Target, dTDP-4-dehydrorhamnose 3,5-epimerase: MEEQNPILLRGGLSVDDRGTVCFVNDFNFEGVKRFYTVENHKQGFVRAWHAHKKEAKYVMVVKGSAVVGAVKIDNWENPAKDLKVNRFVLSEKNPSVLFIPSGYANGFMSLSDDTKIIFFSTSELKDSLNDDIRYDAHYWEAWQVEER

Starting antibody Fv: VH: QVQLVQSGGEVKKPGASVKVSCKASGYTFDDPYSSWVRQAPGQGLEWMGWINFDDGMTNYEQKFQGRVTMTTDTSTGTAYMELRSLTSDDTAVYYCARGGDNDEEAEGKYVMAVWGQGTTVTVSS VL: DIQLTQSPDSLAVSLGERATINCKSSQSVFDWQHQLNFLAWYQQKPGQPPKLLIYWASNRASGVPDRFSGSGSGTDFTLTISSLQAEDVAVYYCQQSGSRYWTFGGGTKVDIK

The predicted pose of the binder on its target:
């Protein structure tokens, strides 16, 4: 229902003379119906905002880094422009899986070239097609990186 | 088999409004989206917008925002399109369209599989 | 807005010959979340509503004869009628739903030569 928040499932990284193993052992495939991968050519490219009433997503950056945003929707036709943006930095260097519940809009911006992300969806393709609500990529601004 | 039956043709004066109905005949509506498309005499097809039967959410093409209102009556399976402040440029055949209702045909808001017969609206003084 | 440009505007083809209609979009209509090209083809005969032929670029709608096929991806799409029949005389439209506002191509009139 509407009481769930995004959950970051933290994983680990092991390196030896053969290579690197990334893992997120707290991630469970229960309820996952399909997956797909996305690779952005350049840093700074944004794909947002995609919202779902019934579909939830699990998101993992498998190469590079990205900012992922999640916004809980209050009004589907005309959501408030000042809603809280739950903002996460995901990276191959700190493996994790982000759960974004149903009732949220999601989006991401690559922070490095050739950033690759895997999305796991809790809806079959047919159901997802009828549960896809879109808002302008800058309706909620999540893509600014502050200099520090 | 689902059929879409639209209301009859209308003649209107400039400045008036028109409201066209579109009723599905048949049993089920798995796809909640209803689109409206118009075609001026001798011209191509022009998408006006869609409405979702389940939640009333609308998406109007920019040209029509402020002049169009789409509504539904879920108890009768009827979609409505009202176009206000008519001019002669609004003379057209108005169609409603919906997605299919089985696994072997396209479903969802991205496909217009079933079309109504069209409603001719003539705007003249 | 995504603009669709159809070519040619009109086409005359002998019975039994191949007819080819092109549609080019100003932006990709490939949807990354659903991995589908949101491009459809419609047939319209005089005095009739449009009839869906092809959806998602290459899927034939129910009841559409095998001579109709769609191909293409991204920005370039083709409708092919492999062996034109008398009943195929019509205007053909491509349509995209890959963006917030949907658009149709300008149409291609197919006649018998």
């Amino acid at each position: 229902m509407e009481e769930q928040n995004p959950i970051l499932l933290r994983g680990g990284l092991s390196v030896d003379d053969r290579g690197t193993v990334c893992f997120v052992n707290d991630f469970n495939f229960e309820g996952v119906k399909r997956f797909y991968t996305v690779e952005n050519h350049k840093q700074g490219f944004v794909r947002a905002w995609h919202a779902h009433k019934k579909e939830a997503k699990y998101v993992m950056v498998v190469k590079g880094s990205a900012v992922v945003g999640a916004v809980k929707i209050d009004n589907w036709e005309n959501p408030a422009k000042d809603l809280k943006v739950n903002r996460f930095v995901l990276s191959e260097k700190n493996p994790s899986v982000l759960f974004i519940p149903s009732g949220y809009a999601n989006g991401f911006m690559s922070l490095s070239d050739d950033t690759k992300i895997i999305f796991f969806s809790t809806s079959e393709l047919k159901d997802s097609l009828n549960d896809d609500i879109r808002y302008d990529a800058h309706y909620w601004e999540a893509w600014q990186v502050e200099e520090r | 088999q689902v059929q879409l039956v639209q209301s009859g043709g209308e003649v209107k004066k400039p400045g008036a409004s028109v409201k066209v109905s579109c009723k599905a005949s048949g049993y089920t509506f798995d796809d909640p989206y209803s689109s409206w498309v118009r075609q001026a005499p001798g011209q191509g097809l022009e998408w006006m917008g869609w409405i979702n039967f389940d939640d009333g959410m609308t998406n109007y093409e920019q040209k029509f925002q402020g002049r169009v209102t789409m509504t539904t009556d879920t108890s009768t399976g009827t979609a409505y399109m009202e176009l206000r402040s008519l001019t002669s440029d609004d003379t057209a055949v108005y169609y409603c369209a919906r997605g299919g209702d089985n696994d072997e045909e396209a479903e969802g808001k991205y496909v217009m599989a079933v079309w109504g017969q069209g409603t001719t609206v003539t705007v003249s003084s | 807005d995504i603009q669709l440009t159809q070519s040619p505007d009109s086409l005359a083809v002998s019975l039994g010959e191949r007819a080819t209609i092109n549609c080019k979009s100003s932006q990709s209509v490939f949807d990354w979340q659903h991995q589908l090209n949101f491009l459809a083809w419609y047939q319209q005969k005089p005095g009739q509503p449009p009839k869906l032929l092809i959806y998602w670029a290459s899927n034939r709608a129910s009841g559409v004869p095998d001579r109709f096929s769609g191909s293409g991806s991204g920005t370039d799409f083709t409708l092919t009628i492999s062996s034109l029949q008398a009943e195929d005389v019509a205007v053909y439209y491509c349509q995209q739903s890959g963006s917030r506002y949907w658009t149709f191509g300008g149409g291609t009139k197919v006649d018998i030569k």

The site on the target comprises a strand surface (including R34, Y36, H50, F108 and I133–Y135), a helical stretch from L125 to N130, and loop residues K53, W76, E77 and D132. Binder residues carry the prefix H: (heavy) or L: (light) and are numbered sequentially along each chain; unprefixed residues belong to the target. At the start, CDR-L1 reaches both strands and helix, CDR-H3 lies along the helix, and CDR-H2 meets K53, E77 and I133.

All structures and binding outcomes here are computed, not measured. Each round is compared with the reference, the best design up to that point.

## Round 1

The predicted effect of H:G108→S is favorable for binding. The CDR-H3 serine only grazes L129 and N130, but H:Y33 and the backbone of H:E107 gain hydrogen bonds to N130. Replacing a flexible glycine may steady the loop against the helix. This design becomes the reference.

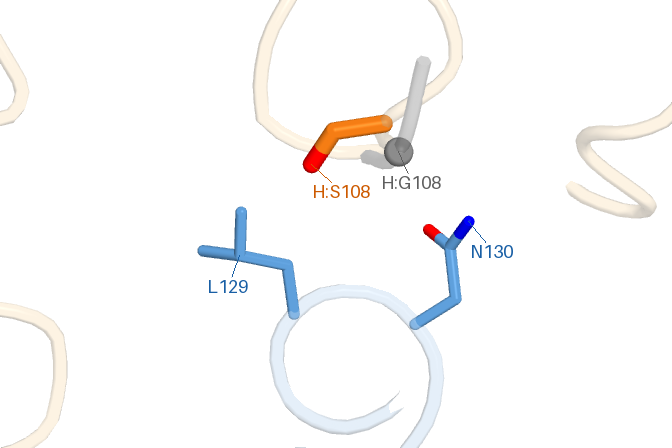
H:G108→S beside L129 and N130, with the old side chain gray, the new one orange and target residues blue. The close-ups each come from a single predicted structure, whose polar contacts are dashed; the text follows the consensus of the predictions, so the two can differ.

## Round 2

Should the binder carry L:R100→Q, its affinity is expected to hold steady. The CDR-L3 arginine hydrogen-bonds to the E77 backbone and packs against R134 and Y135, whereas glutamine merely brushes R134–D136. The contacts do not explain why this loss is tolerated. The reference stands.

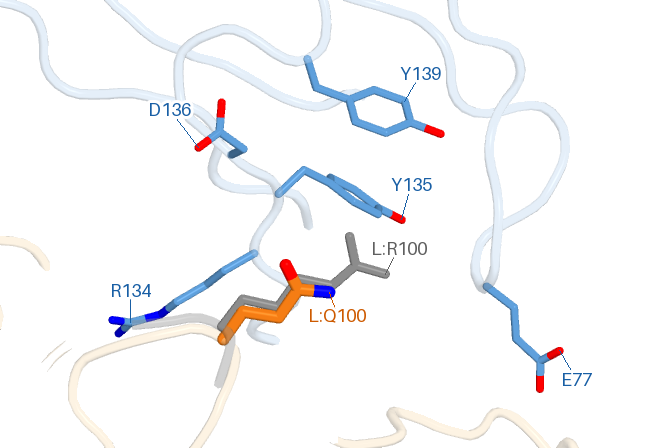
L:R100→Q with E77, R134, Y135, D136 and Y139.

## Round 3

Together, H:A106→S, H:Y110→H and L:G98→A appear beneficial to predicted binding. Position H:106 has no stable target contact in either form. The histidine gives up the tyrosine's packing on L129 and D132 and its hydrogen bonds to D132, while L:A98 keeps a backbone hydrogen bond to R134. The contacts do not account for the gain, and no single mutation can be credited. All three enter the reference.

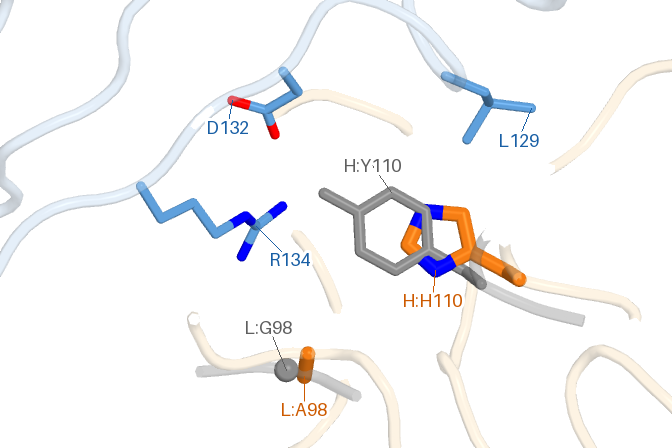
H:Y110→H and L:G98→A with L129, D132 and R134.

## Round 4

With H:G56→A, H:M57→W and L:R100→P, modelled binding suffers severely. In CDR-H2, alanine stays marginal to E77, and tryptophan packs against E77 and I133 where methionine met W76 and I133. Proline loses the arginine's contacts, and the backbone hydrogen bonds from H:T58 to E77 and L:A98 to R134 disappear. Proline may distort CDR-L3, or tryptophan may crowd its site; the set is discarded without separating these possibilities.

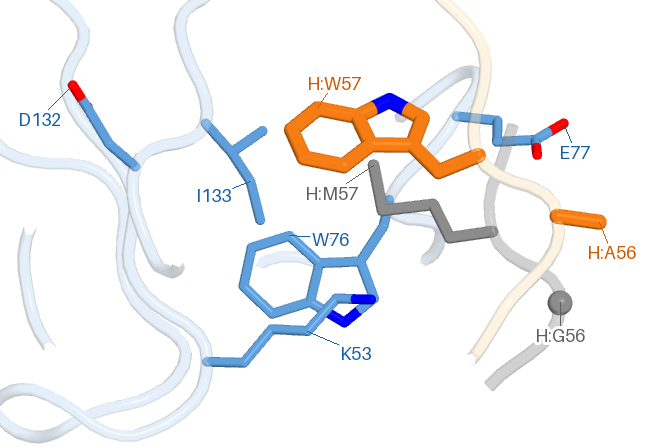
H:M57→W and H:G56→A with K53, W76, E77, D132 and I133.

## Round 5

The predicted affinity conferred by H:S108→T roughly equals that of the reference. Threonine hydrogen-bonds to N130, which serine only skims, and H:H110 now packs against L129. Either small hydroxyl side chain seems adequate, and serine stays.

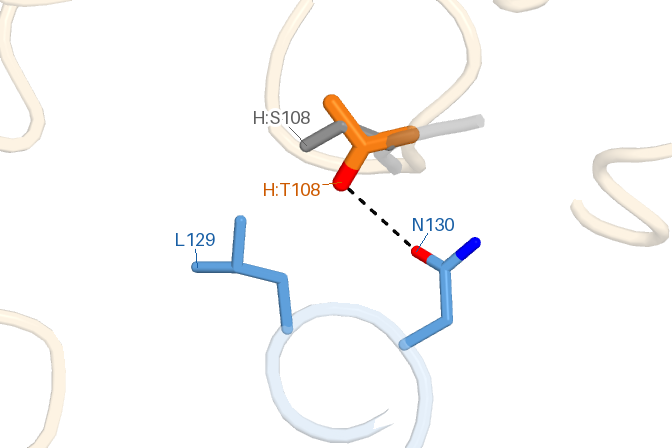
H:S108→T with L129 and N130.

## Round 6

Computed for H:S108→G: weaker binding to the target. Glycine makes no stable contact, and its neighbors H:E107 and H:K109 lose their hydrogen bonds to N130 and, for the lysine, D132. As in round 1, serine seems to act by holding the loop in shape. It is retained.

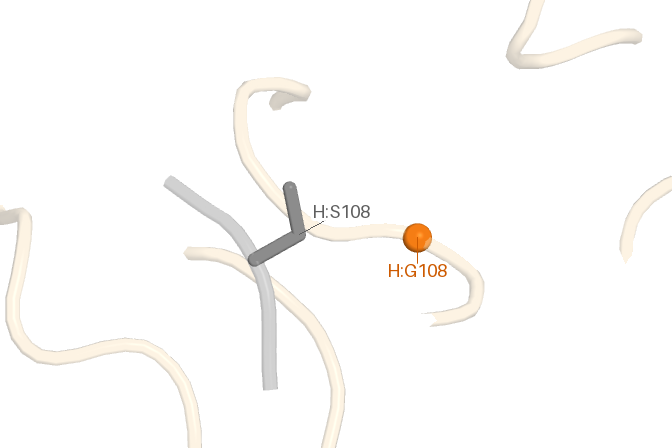
H:S108→G, with the old binder laid onto the new pose and no target residue close enough to draw.

## Round 7

The predicted effect of H:E107→M is neutral. Glutamate packs against K126, forms a salt bridge with it and hydrogen-bonds through its backbone to N130; methionine keeps only a glancing contact with N130. The ion pair may contribute little, as is common at solvent-exposed sites. The reference is unchanged.

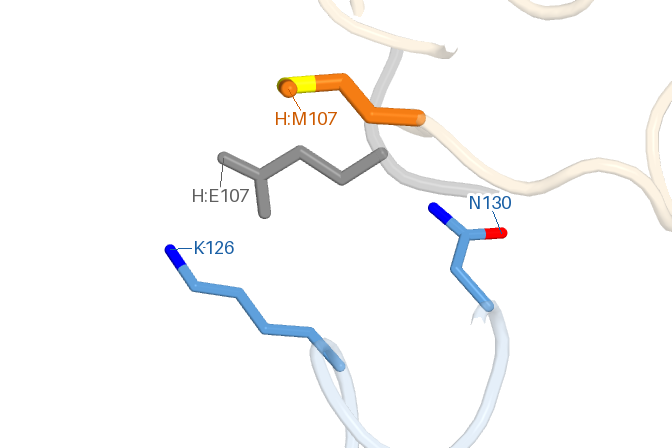
H:E107→M with K126 and N130.

## Round 8

Should the binder carry H:E107→R, H:K109→F and L:R100→S, its predicted affinity falls sharply. H:R107 loses the K126 salt bridge, phenylalanine trades the lysine's hydrogen bond to the D132 backbone for packing on N130, and L:S100 has no lasting contact. H:Y33 also releases N130, and H:T58 loses its backbone bond to E77. Simultaneous loosening at the helix and at E77 may be responsible. None of these mutations is kept.

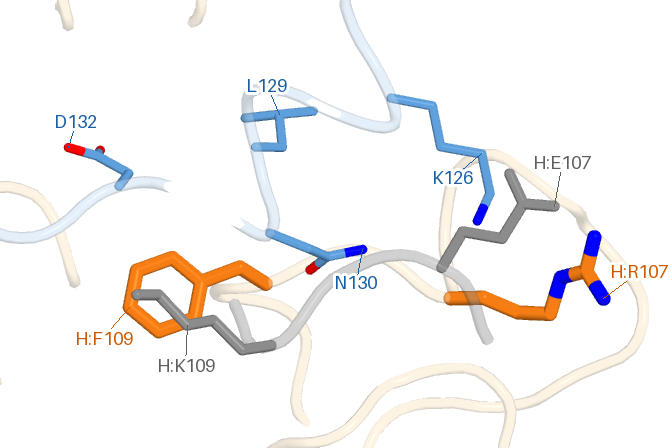
H:K109→F and H:E107→R with K126, L129, N130 and D132.

## Round 9

H:Y33→H appears inconsequential for predicted binding. The CDR-H1 tyrosine packs against N130 and hydrogen-bonds to its backbone. The shorter histidine scarcely reaches it, and H:E107 loses its own bond to N130. These contacts seem dispensable in this setting, though tyrosine remains in the reference.

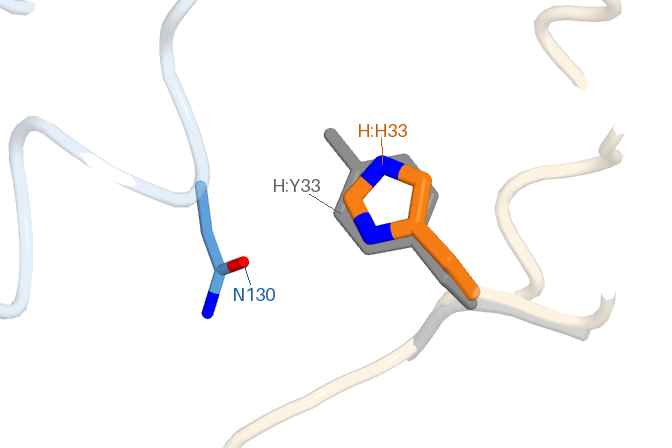
H:Y33→H with N130.

## Round 10

With H:T58→R, modelled binding is essentially unaffected. Arginine preserves the backbone hydrogen bond to E77 and replaces threonine's side-chain bond with packing and a salt bridge. The cost of desolvating and ordering a long charged side chain may cancel the benefit. Threonine stays.

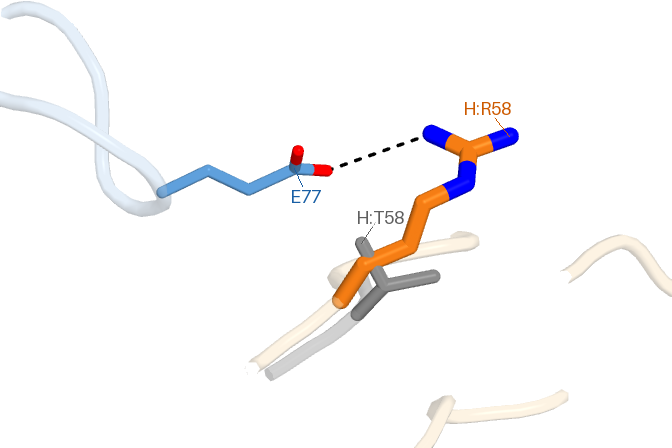
H:T58→R with E77.

## Round 11

The predicted affinity conferred by H:M57→N trails that of the reference. Methionine packs against W76 and I133, while the shorter, polar asparagine only brushes K53, W76 and E77. This patch probably needs a nonpolar side chain with enough reach, and methionine is kept.

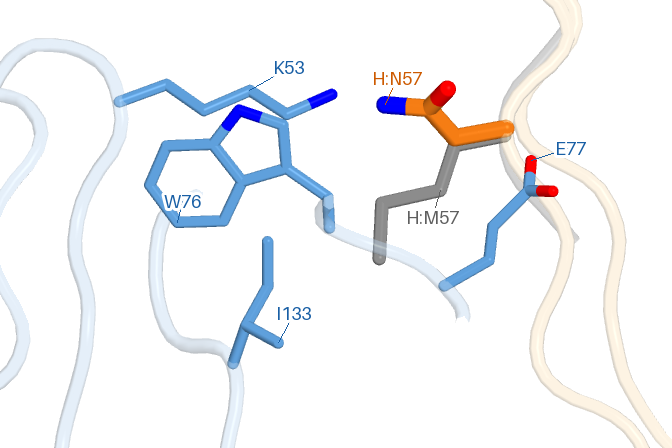
H:M57→N with K53, W76, E77 and I133.

## Round 12

Computed for H:E107→K: essentially unaltered binding. Lysine keeps the backbone hydrogen bond to N130 but loses the contacts with K126, which pairs with H:E104 instead. That exchange may cushion the charge reversal, although round 7 already suggests a permissive position. The reference stands.

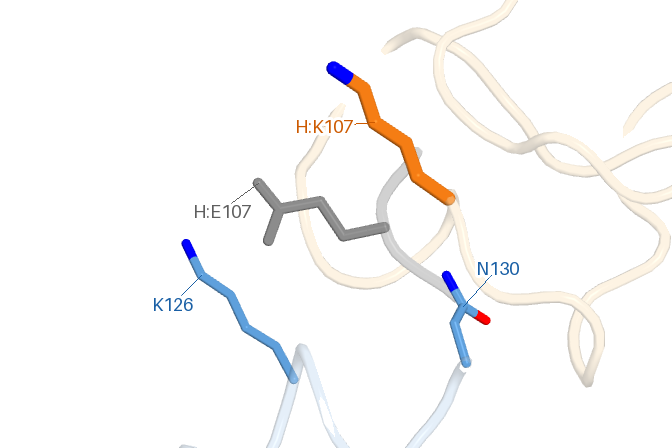
H:E107→K with K126 and N130.

## Round 13

The predicted joint effect of H:D31→Q, H:Y33→L and H:S108→I is strongly unfavorable. Positions H:31 and H:108 remain at the fringe of N130, and leucine loses the tyrosine's hold on that residue. Since H:H33 gives up much the same contacts without penalty, that loss alone is an unlikely explanation. The bulkier isoleucine might disturb CDR-H3, but it is not tested alone. The set is dropped.

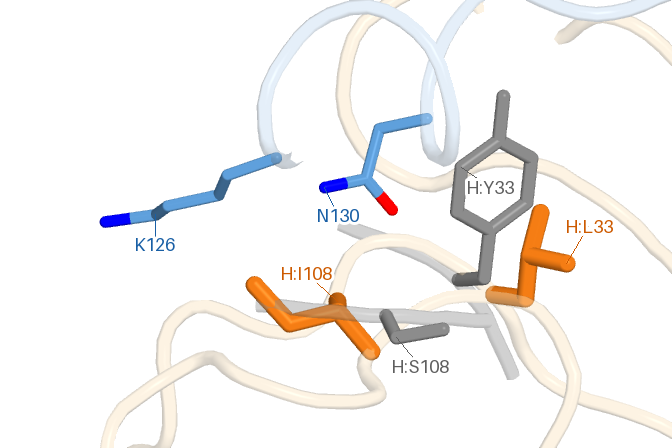
H:S108→I and H:Y33→L with K126 and N130.

## Round 14

Should the binder carry H:Y33→H, H:T58→K and H:K109→Y, its affinity is expected to fall. Histidine again barely reaches N130. H:K58 packs against E77 and keeps the backbone bond, but loses the side-chain one. H:Y109 retains the bonds to N130 and D132 and adds packing on N130. H:Y33→H is neutral alone, pointing to the other mutations or to the combination. The reference is unchanged.

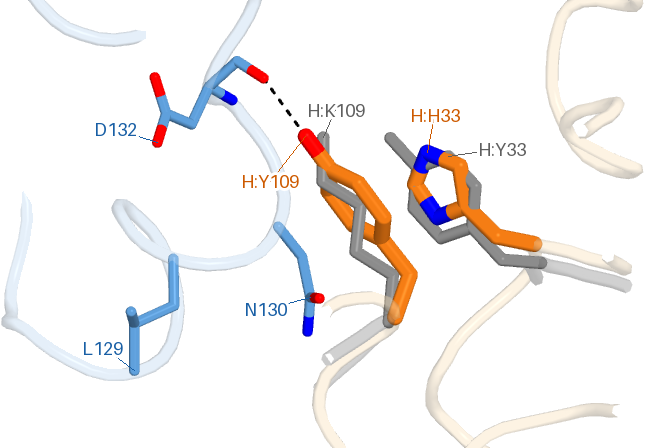
H:K109→Y and H:Y33→H with L129, N130 and D132.

## Round 15

H:K109→L appears to make little difference to computed binding. Leucine keeps the backbone hydrogen bond to N130 and loses the bond to D132, which H:H110 now engages. A positive charge seems unnecessary here, but lysine is retained.

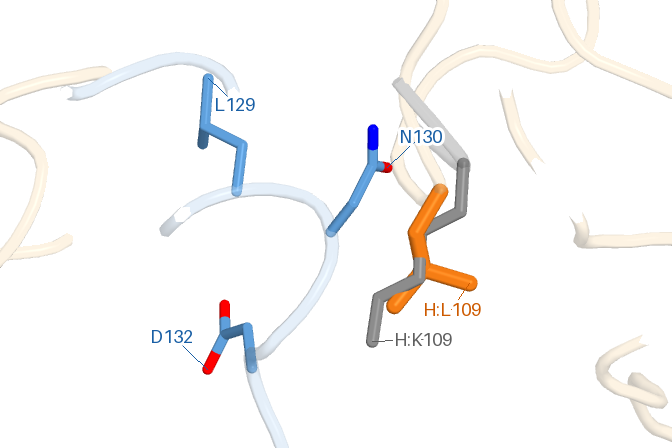
H:K109→L with L129, N130 and D132.

## Round 16

With L:D31→Y, predicted binding suffers. The CDR-L1 aspartate forms a salt bridge with R134 despite lying near the like-charged D132. Tyrosine instead packs against and hydrogen-bonds to both H50 and R134, while H:E107 loses its bonds to K126 and N130 and H:Y33 its packing on N130. The ring may displace the binder as well as removing a useful charge. Aspartate stays.

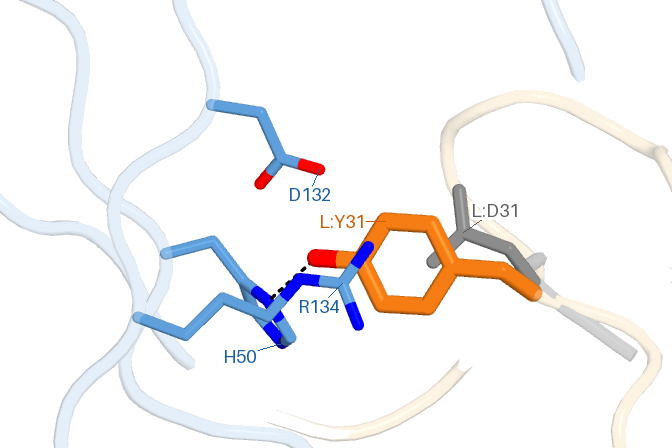
L:D31→Y with H50, D132 and R134.

## Round 17

The predicted affinity conferred by H:G56→K about matches that of the reference. Like glycine, lysine hardly meets E77, and its side chain probably points into solvent. The mutation is not adopted.

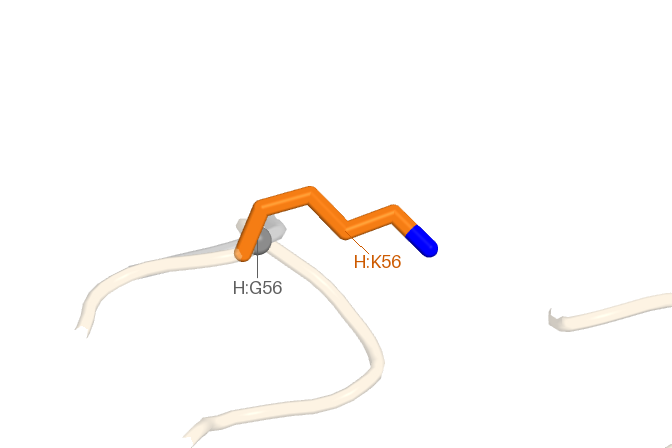
H:G56→K, with no target residue close enough to draw.

## Resulting design

The best design is that of round 3, carrying H:A106→S, H:G108→S, H:Y110→H and L:G98→A. It is predicted to bind better than the starting Fv, with moderate confidence in the modelled interface.

Final sequence: VH: QVQLVQSGGEVKKPGASVKVSCKASGYTFDDPYSSWVRQAPGQGLEWMGWINFDDGMTNYEQKFQGRVTMTTDTSTGTAYMELRSLTSDDTAVYYCARGGDNDEESESKHVMAVWGQGTTVTVSS VL: DIQLTQSPDSLAVSLGERATINCKSSQSVFDWQHQLNFLAWYQQKPGQPPKLLIYWASNRASGVPDRFSGSGSGTDFTLTISSLQAEDVAVYYCQQSASRYWTFGGGTKVDIK

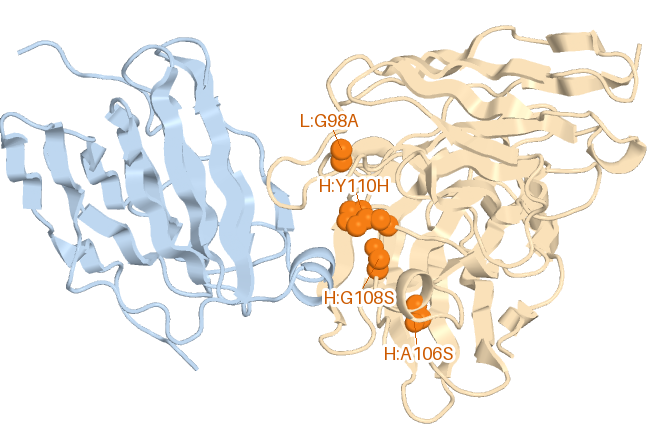
The final complex, with the target pale blue, the binder pale orange and side chains that differ from the start as orange spheres.

## What the predictions favor

The modelled interface centers on CDR-L1. The aromatic L:W32 lies against Y36, V38, R47, H50, F108 and F119, the polar L:Q33 bonds to R34, H50 and K57, and L:H34 meets the helix, where L:L36, L:F38 and L:W56 gather around L129. These residues are never mutated, so their importance is inferred from contacts alone.

Among tested positions, the predictions favor aspartate at L:31 opposite R134, a flexible nonpolar side chain at H:57 against W76 and I133, and serine or threonine at H:108 beside N130. H:S106, H:H110 and L:A98 are supported only as a set. Positions H:33, H:56, H:58, H:107, H:109 and L:100 each tolerate the single substitutions tried, and extra polar contacts do not guarantee a predicted gain.

The predictions argue against glycine at H:108, asparagine at H:57 and tyrosine at L:31. Aromatics at H:109 and proline or serine at L:100 warrant caution, although they occur only within unfavorable combinations.